An aspartate on a β-strand, with an arginine lying nearby, is the most distinctive residue of the site considered here on the ADP-ribose glycohydrolase OARD1. The binder is a nanobody, and every outcome comes from comparing computationally predicted complexes, so neither structures nor effects are measured.

The target sequence is MAGSPNEDSEGSRITYVKGDLFACPQTDSLVHCISEDCRMGAGIAVLFKKKFGGVQELLNQQKKSGEVAVLKRDGRYIYYLITKKRASHKPTYENLRKSLEAMKSHCLKNGVTDLSMPRIGCGLDRLQWENVSAIIEEVFEATDIRITVYTL

The starting nanobody sequence is QVQLQESGGGLVQPGGSLRLSCAASGDDISDFRMGWYRQAPGHQRELVAVKRSGRTASYTESVKGRFTISRDNARKMVYLQMNSLKPEDTAVYYCNAVGREYVGYYLPAKDYWGQGTQVTVSS

A model of the two together, with the target as the first chain:
């Protein structure tokens, strides 16, 4: 079976695209990580805040680390993985996994089939992408949800 | 490029049924995510259903069990069968297609939209 490597490749859920995350299809749901206080004061979170607003709407959801806050925007969802208590804290892989599980559940309930995201948890939050990507693959392996990761 | 044209909208009483059609022209749609979205006056656009060839369809919760999306790739048609219609289903319904190009690396996928067809559910 040396001539059939694409079965393993076809099992991969994540596609990598060079480009601006916000140029993704307007029907893709978006994902990034924030703290419980919803400050969104640094990194890509600033761009999410500018583009989608909704800070009070997110605060009103009262989500804790390991959960997900959600905005509904023009036929798609903007997912805010809550991975730490305060903006100055660091997330854990455990809370990231829990937040991803919560997001998966919301996706399946609401008909979401495509997610676009940056390398979540890896910029200012300093998680390692090889570990984060492995968690994403594990959480979503039993679903038909396609994930696109945007890199600059 | 893909152009999409919806048809089949109209006025129907609560509890009634309608079948929407979406005719695609241009590129083959076999590998595209096809979908139906709706927008009522004063509301944001809302997902209704999506379908990729060979995959289970996905639906927003409020239409599960009542609406069915289907595709005929050979005829380049996408359908939405709407049963047990309710006044809150009143909206303009849009056909949507999403496709991705590969040119040695993946380009961002593109959305294509129809012009919409009005569905009105009222007594």
């Amino acid at each position: 079976m040396a001539g059939s490597p694409n079965e393993d490749s076809e099992g991969s859920r994540i596609t990598y695209v060079k480009g601006d995350l916000f140029a993704c299809p307007q029907t893709d749901s978006l994902v990034h990580c924030i703290s419980e206080d919803c400050r969104m004061g640094a990194g890509i979170a600033v761009l999410f805040k500018k583009k989608f607003g909704g800070v009070q709407e997110l605060l009103n959801q009262q989500k804790k680390s390991g959960e997900v806050a959600v905005l509904k925007r023009d036929g798609r969802y903007i997912y805010y993985l809550i991975t730490k208590k305060r903006a100055s804290h660091k997330p854990t892989y455990e809370n990231l996994r829990k937040s991803l599980e919560a997001m998966k559940s919301h996706c399946l309930k609401n008909g979401v089939t495509d997610l676009s995201m940056p390398r979540i948890g890896c910029g200012l939050d300093r998680l390692q992408w090889e570990n984060v990507s492995a968690i994403i693959e594990e959480v979503f392996e039993a679903t038909d949800i396609r994930i696109t990761v945007y890199t600059l | 490029q893909v152009q999409l044209q919806e048809s089949g909208g109209g006025l129907v009483q609560p509890g009634g049924s309608l079948r929407l059609s979406c005719a695609a022209s241009g590129d083959d749609i076999s590998d595209f995510r096809m979908g139906w979205y709706r927008q009522a006056p004063g509301h944001q656009r809302e997902l209704v259903a999506v379908k990729r060839s060979g995959r289970t369809a996905s639906y927003t919760e409020s239409v599960k069990g009542r609406f069915t999306i289907s595709r005929d790739n050979a005829r380049k048609m996408v359908y939405l069968q709407m049963n047990s219609l309710k006044p809150e289903d009143t909206a303009v319904y849009y056909c949507n297609a999403v496709g991705r190009e590969y040119v040695g690396y993946y380009l961002p996928a593109k959305d294509y939209w129809g012009q919409g067809t009005q569905v009105t559910v009222s007594s």

Numbering is sequential along each chain, without an antibody scheme. In the starting model, that aspartate, target Asp114, forms salt bridges with the binder's Arg33 and Arg52. The binder's CDR3 covers the target loop from Pro25 to Thr27, while its framework meets target Lys72, Asp74 and Gly75. All substitutions are in the binder, and each candidate is made from and compared with the working design, the best found up to that point.

## Positions 55 and 108

With glycine in place of Arg55 and aspartate in place of Pro108, the candidate ranks far worse. Arg55, in CDR2, forms a salt bridge with target Asp144, and Pro108, in CDR3, rests against target Val17 and Tyr150. The candidate has no reliable predicted pose. A carboxylate may suit that hydrophobic patch poorly, but the two effects cannot be separated.

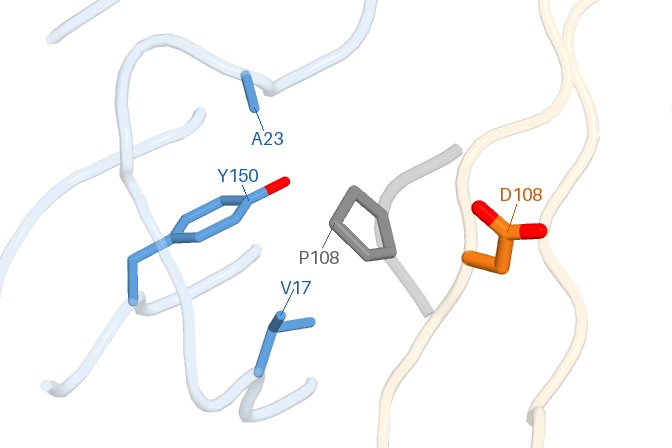
Aspartate in place of Pro108 near target Val17, Ala23 and Tyr150, with the old side chain gray, the new one orange and target residues blue. Here and below, any dashes link polar atoms that lie close in one sampled model; the discussion ignores those that don't recur across predictions.

## Positions 105 and 111

Asparagine in place of Tyr105 and glutamate in place of Asp111, both in CDR3, rank far worse. Tyr105 has no persistent target contact, whereas Asp111 lies against target Pro25 and Gln26 and hydrogen-bonds to the Gln26 backbone and to Thr27. The modelled placement becomes uncertain, which the contacts do not explain for so mild a change.

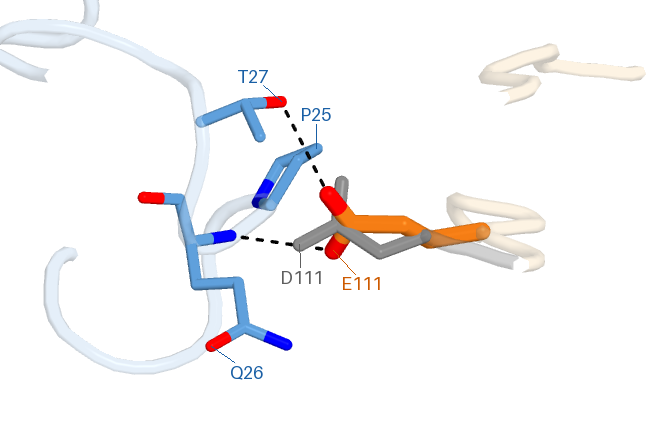
Glutamate in place of Asp111 beside target Pro25, Gln26 and Thr27.

## Positions 52, 55 and 59

Glutamine in place of Arg52, histidine in place of Arg55 and serine in place of Tyr59 give a far worse ranking. Arg52 pairs with target Asp114 and lies against target Arg146 despite their like charges, while Tyr59 only grazes target Asn110 and Gly111. CDR2 gives up the charges that pair with target Asp114 and Asp144, perhaps explaining why no dependable pose emerges.

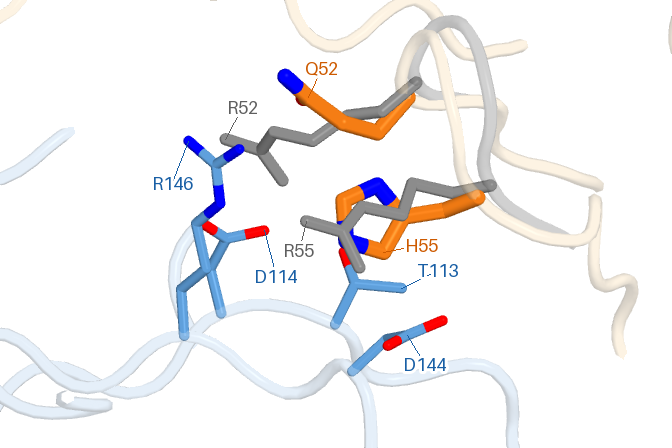
Glutamine in place of Arg52 and histidine in place of Arg55, overlaid on the earlier pose near target Thr113, Asp114, Asp144 and Arg146.

## Positions 106, 108 and 111

This candidate carries arginine in place of Tyr106, leucine in place of Pro108 and glutamate in place of Asp111, and ranks far worse. Tyr106 lies on target Thr15, next to the patch under Pro108. Losing both rings could alter the shape and packing of CDR3, although the prediction is too uncertain to show new contacts.

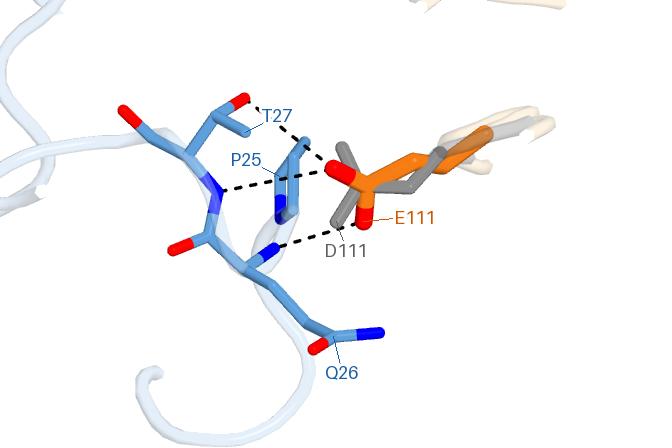
Glutamate in place of Asp111, with target Pro25, Gln26 and Thr27.

## Positions 52 and 109

The ranking is far worse with isoleucine in place of Arg52 and leucine in place of Ala109. Isoleucine cannot keep the salt bridge to target Asp114, and leucine may be too bulky where alanine meets target Pro25. Either could account for the lack of a credible pose.

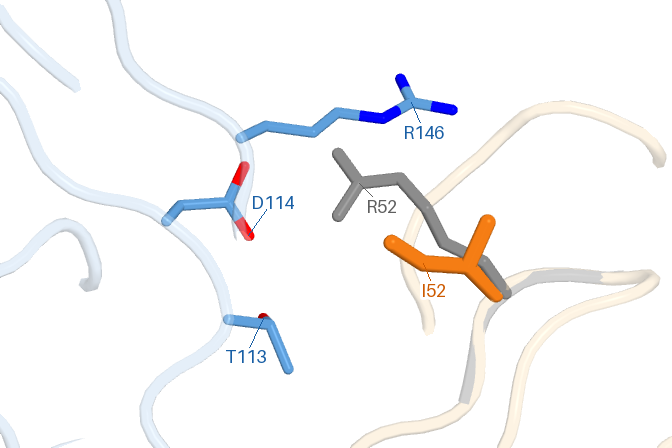
Isoleucine in place of Arg52, overlaid on the earlier pose near target Thr113, Asp114 and Arg146.

## Positions 33, 55 and 59

Glutamate in place of Arg33, asparagine in place of Arg55 and proline in place of Tyr59 rank far worse. Arg33, in CDR1, bridges target Asp28 and Asp114 and hydrogen-bonds to target Thr27. Glutamate would face those aspartates with a like charge, a plausible reason for the unsettled pose, though the CDR2 substitutions may contribute.

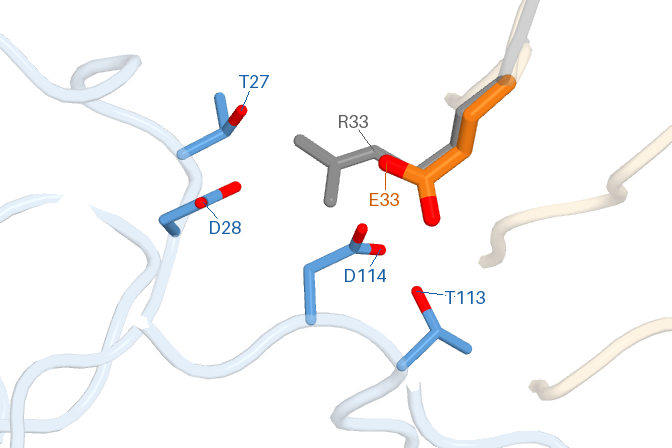
Glutamate in place of Arg33, overlaid on the earlier pose among target Thr27, Asp28, Thr113 and Asp114.

## Positions 100 and 111

With tyrosine in place of Arg100 and glutamate in place of Asp111, the candidate ranks better. Tyrosine, in CDR3, keeps the arginine's hydrogen bond to target Thr148 and adds packing against target Arg146, which a neutral ring probably suits better than another positive charge. The longer glutamate retains the aspartate's contacts and also reaches the backbone of target Thr27. Neither substitution is tested alone, and both pass into the working design.

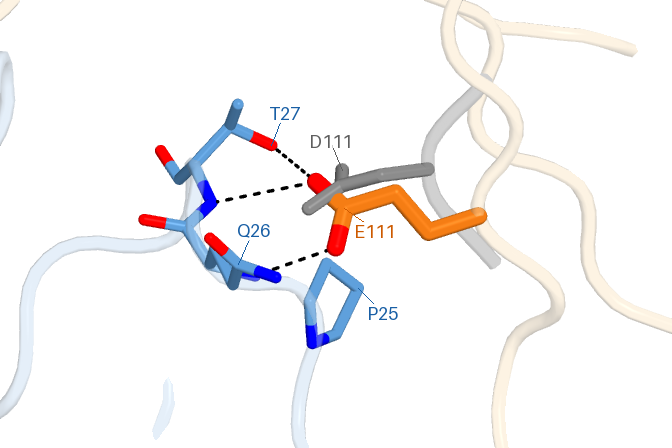
Glutamate in place of Asp111 at target Pro25, Gln26 and Thr27.

## Positions 56 and 105

Lysine in place of Thr56 and asparagine in place of Tyr105 rank far worse. Like the threonine, the lysine only brushes target Asp144, and the asparagine makes marginal contact with target Lys18. Binder Glu46 gains a salt bridge to target Lys72, and binder Tyr100 gains contacts with target Pro25 and Asp28. However, binder Tyr106 leaves target Thr15, Pro108 leaves target Val17, and Glu111 loses the target Thr27 backbone. CDR3 appears to settle differently, but these exchanges do not clearly explain so large a fall.

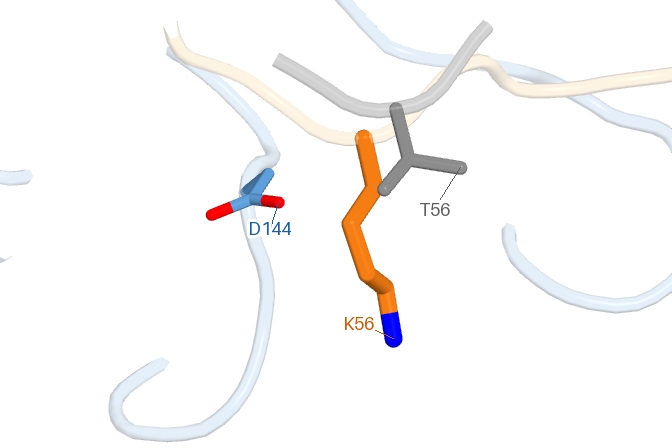
Lysine in place of Thr56 near target Asp144.

## Positions 33, 55 and 111

A candidate with glutamine in place of Arg33, methionine in place of Arg55 and leucine in place of Glu111 ranks far worse. Glutamine and methionine cannot form salt bridges with the target's aspartates, and leucine's side chain cannot hydrogen-bond to the loop at target Gln26 and Thr27. Together these losses probably explain why the binder is no longer placed with confidence.

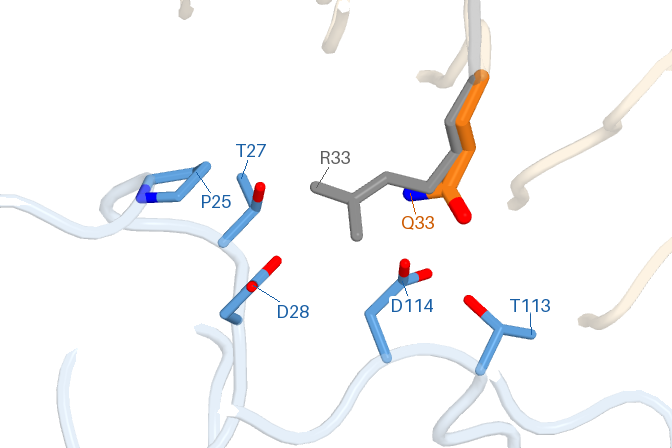
Glutamine in place of Arg33, overlaid on the earlier pose with target Pro25, Thr27, Asp28, Thr113 and Asp114.

## Positions 56, 59 and 111

Glycine in place of Thr56, asparagine in place of Tyr59 and asparagine in place of Glu111 rank far worse. The first two residues have only glancing contacts, with target Asp144 and Gly111 respectively. A neutral amide at binder position 111 may accept hydrogen bonds from the target backbone less well than a carboxylate, though no trustworthy pose is available to check this.

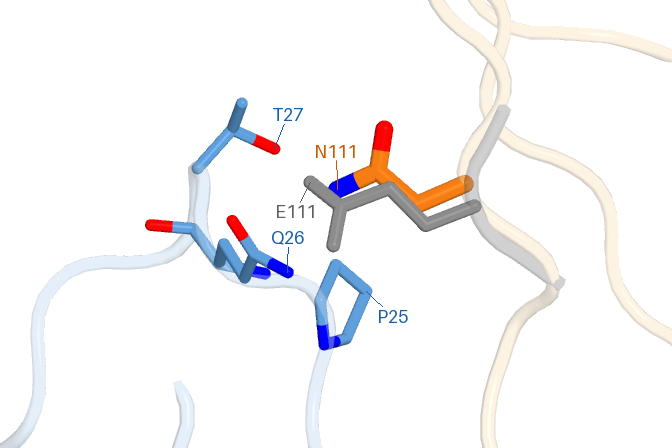
Asparagine in place of Glu111 beside target Pro25, Gln26 and Thr27.

## Positions 104 and 111

The design ranks far worse with aspartate in place of Gly104 and tyrosine in place of Glu111, and its pose is unresolved. Gly104 makes no lasting target contact but may give CDR3 useful flexibility. Tyrosine puts a bulky ring where the carboxylate meets the backbone of target Gln26 and Thr27, and probably cannot reproduce those hydrogen bonds.

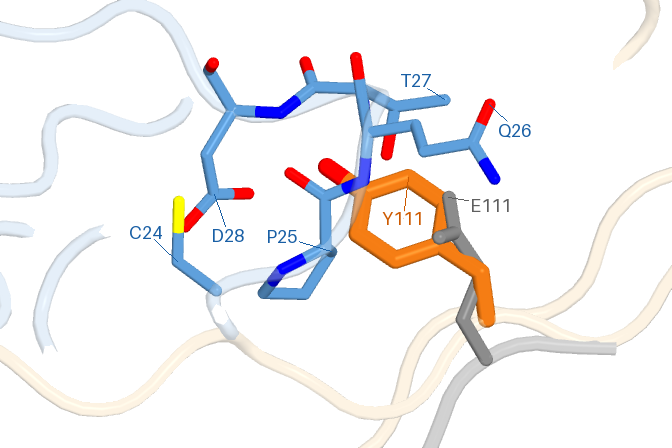
Tyrosine in place of Glu111, overlaid on the earlier pose along target Cys24 to Asp28.

## Positions 100, 102 and 111

Arginine in place of Tyr100, phenylalanine in place of Tyr102 and aspartate in place of Glu111 rank worse. Arg100 only skims target Thr15 and Val17, lacking the tyrosine's contacts with target Arg146 and Thr148. Asp111 holds the target loop but misses its Thr27 backbone. Position 102 loses a faint contact with target Gly3, while binder Pro108 regains target Tyr150. Because this candidate restores two starting residues, it supports the value of Tyr100 and Glu111 as a pair.

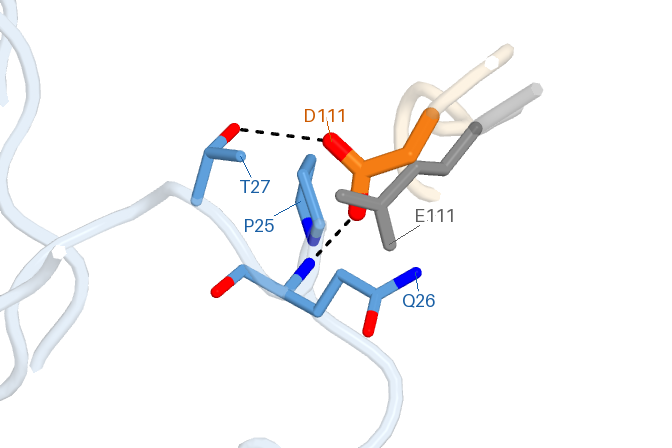
Aspartate in place of Glu111 beside target Pro25, Gln26 and Thr27.

## Positions 52, 102 and 106

With glycine in place of Arg52, phenylalanine in place of Tyr102 and glutamine in place of Tyr106, the ranking is far worse. The salt bridge to target Asp114 and the ring on target Thr15 are both removed, and no convincing pose remains. Phe102 is compatible with a defined pose in the preceding candidate, so the other two substitutions are likelier causes.

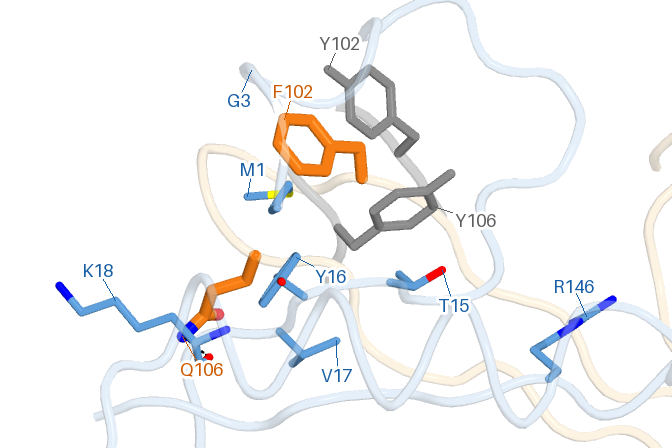
Glutamine in place of Tyr106 and phenylalanine in place of Tyr102, with target residues including Gly3, Thr15, Val17, Lys18 and Arg146.

## Positions 55, 101 and 105

Glycine in place of Arg55, asparagine in place of Glu101 and glutamine in place of Tyr105 rank better. Position 55 gives up its salt bridge to target Asp144, Asn101 gains a light touch on target Thr15, and position 105 still has no stable contact. The pose shifts: binder Tyr37 packs against target Gly75, Glu46 pairs with target Lys72, and Arg52 hydrogen-bonds to the target Thr113 backbone. Meanwhile binder Tyr100, Tyr106 and Pro108 leave target Arg146, Thr15 and Val17 respectively.

The gain may come from this reseating, and no single substitution can be credited. The Arg55 salt bridge is evidently dispensable here, which cautions against blaming it for the earlier falls. All three substitutions join the working design.

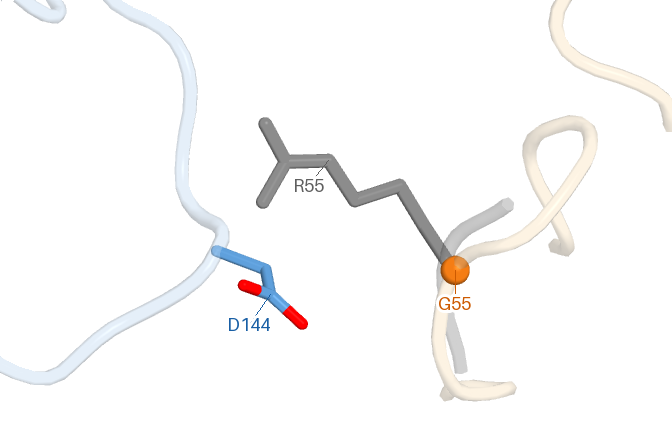
Glycine in place of Arg55 near target Asp144.

## Positions 96 and 102

Tyrosine in place of Asn96 and histidine in place of Tyr102 rank far worse. In CDR3, Tyr96 packs against target Thr27, which the asparagine only grazes. However, His102 loses the hydrogen bond that Tyr102 makes to target Arg146 in the shifted pose, and binder Tyr100 loses its contacts with target Asp28 and its packing on target Asp114. These losses appear to outweigh the added packing, and the working design is retained.

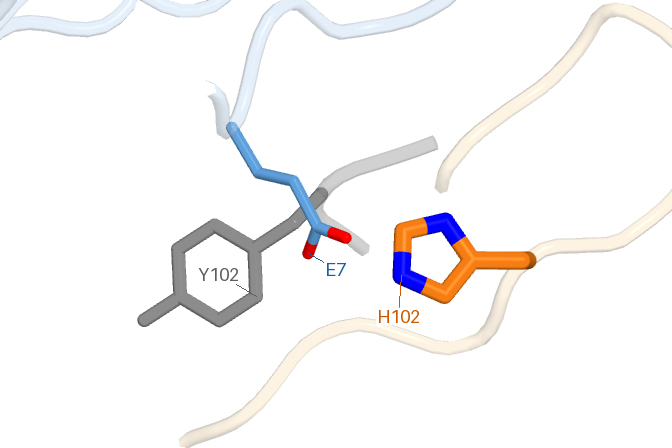
Histidine in place of Tyr102 near target Glu7, with the old binder overlaid on the new pose.

## The resulting design

The best design overall carries Gly55, Tyr100, Asn101, Gln105 and Glu111. It ranks far better than the start, and its interface is predicted with confidence.

Its sequence is QVQLQESGGGLVQPGGSLRLSCAASGDDISDFRMGWYRQAPGHQRELVAVKRSGGTASYTESVKGRFTISRDNARKMVYLQMNSLKPEDTAVYYCNAVGYNYVGQYLPAKEYWGQGTQVTVSS

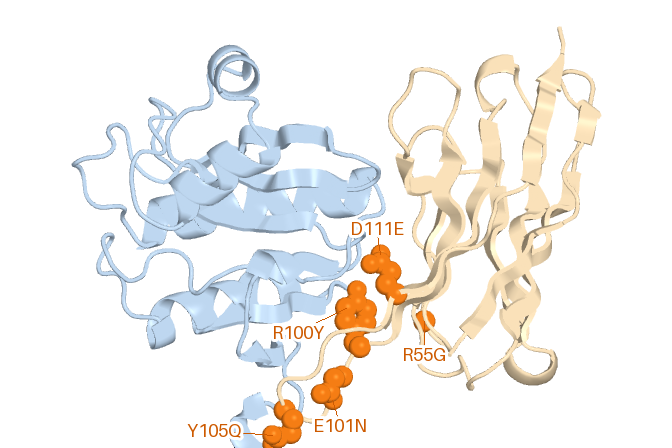
The whole final complex, with the target pale blue, the binder pale orange and side chains that differ from the start as orange spheres.

The predictions favor arginines at binder positions 33 and 52, both pairing with target Asp114 and the former also with Asp28. They favor a carboxylate at binder position 111 against target Gln26 and Thr27, preferably glutamate together with Tyr100, which in the final model packs on target Pro25 and hydrogen-bonds to Asp28 and Asp114. Binder Tyr102 offers its hydroxyl to target Arg146, and Tyr106 covers target Val17 to Gly19. Untested framework contacts complete the interface, notably from binder Gln44, Arg45 and Glu46 to target Lys72, Asp74 and Gly75.

The predictions disfavor candidates that replace either central arginine, remove the acid at position 111, or replace Tyr106, Pro108 or Ala109, whereas binder position 55 needs no positive charge in the final pose. Since every candidate combines substitutions, these preferences are inferences from combinations and remain predictions about binding.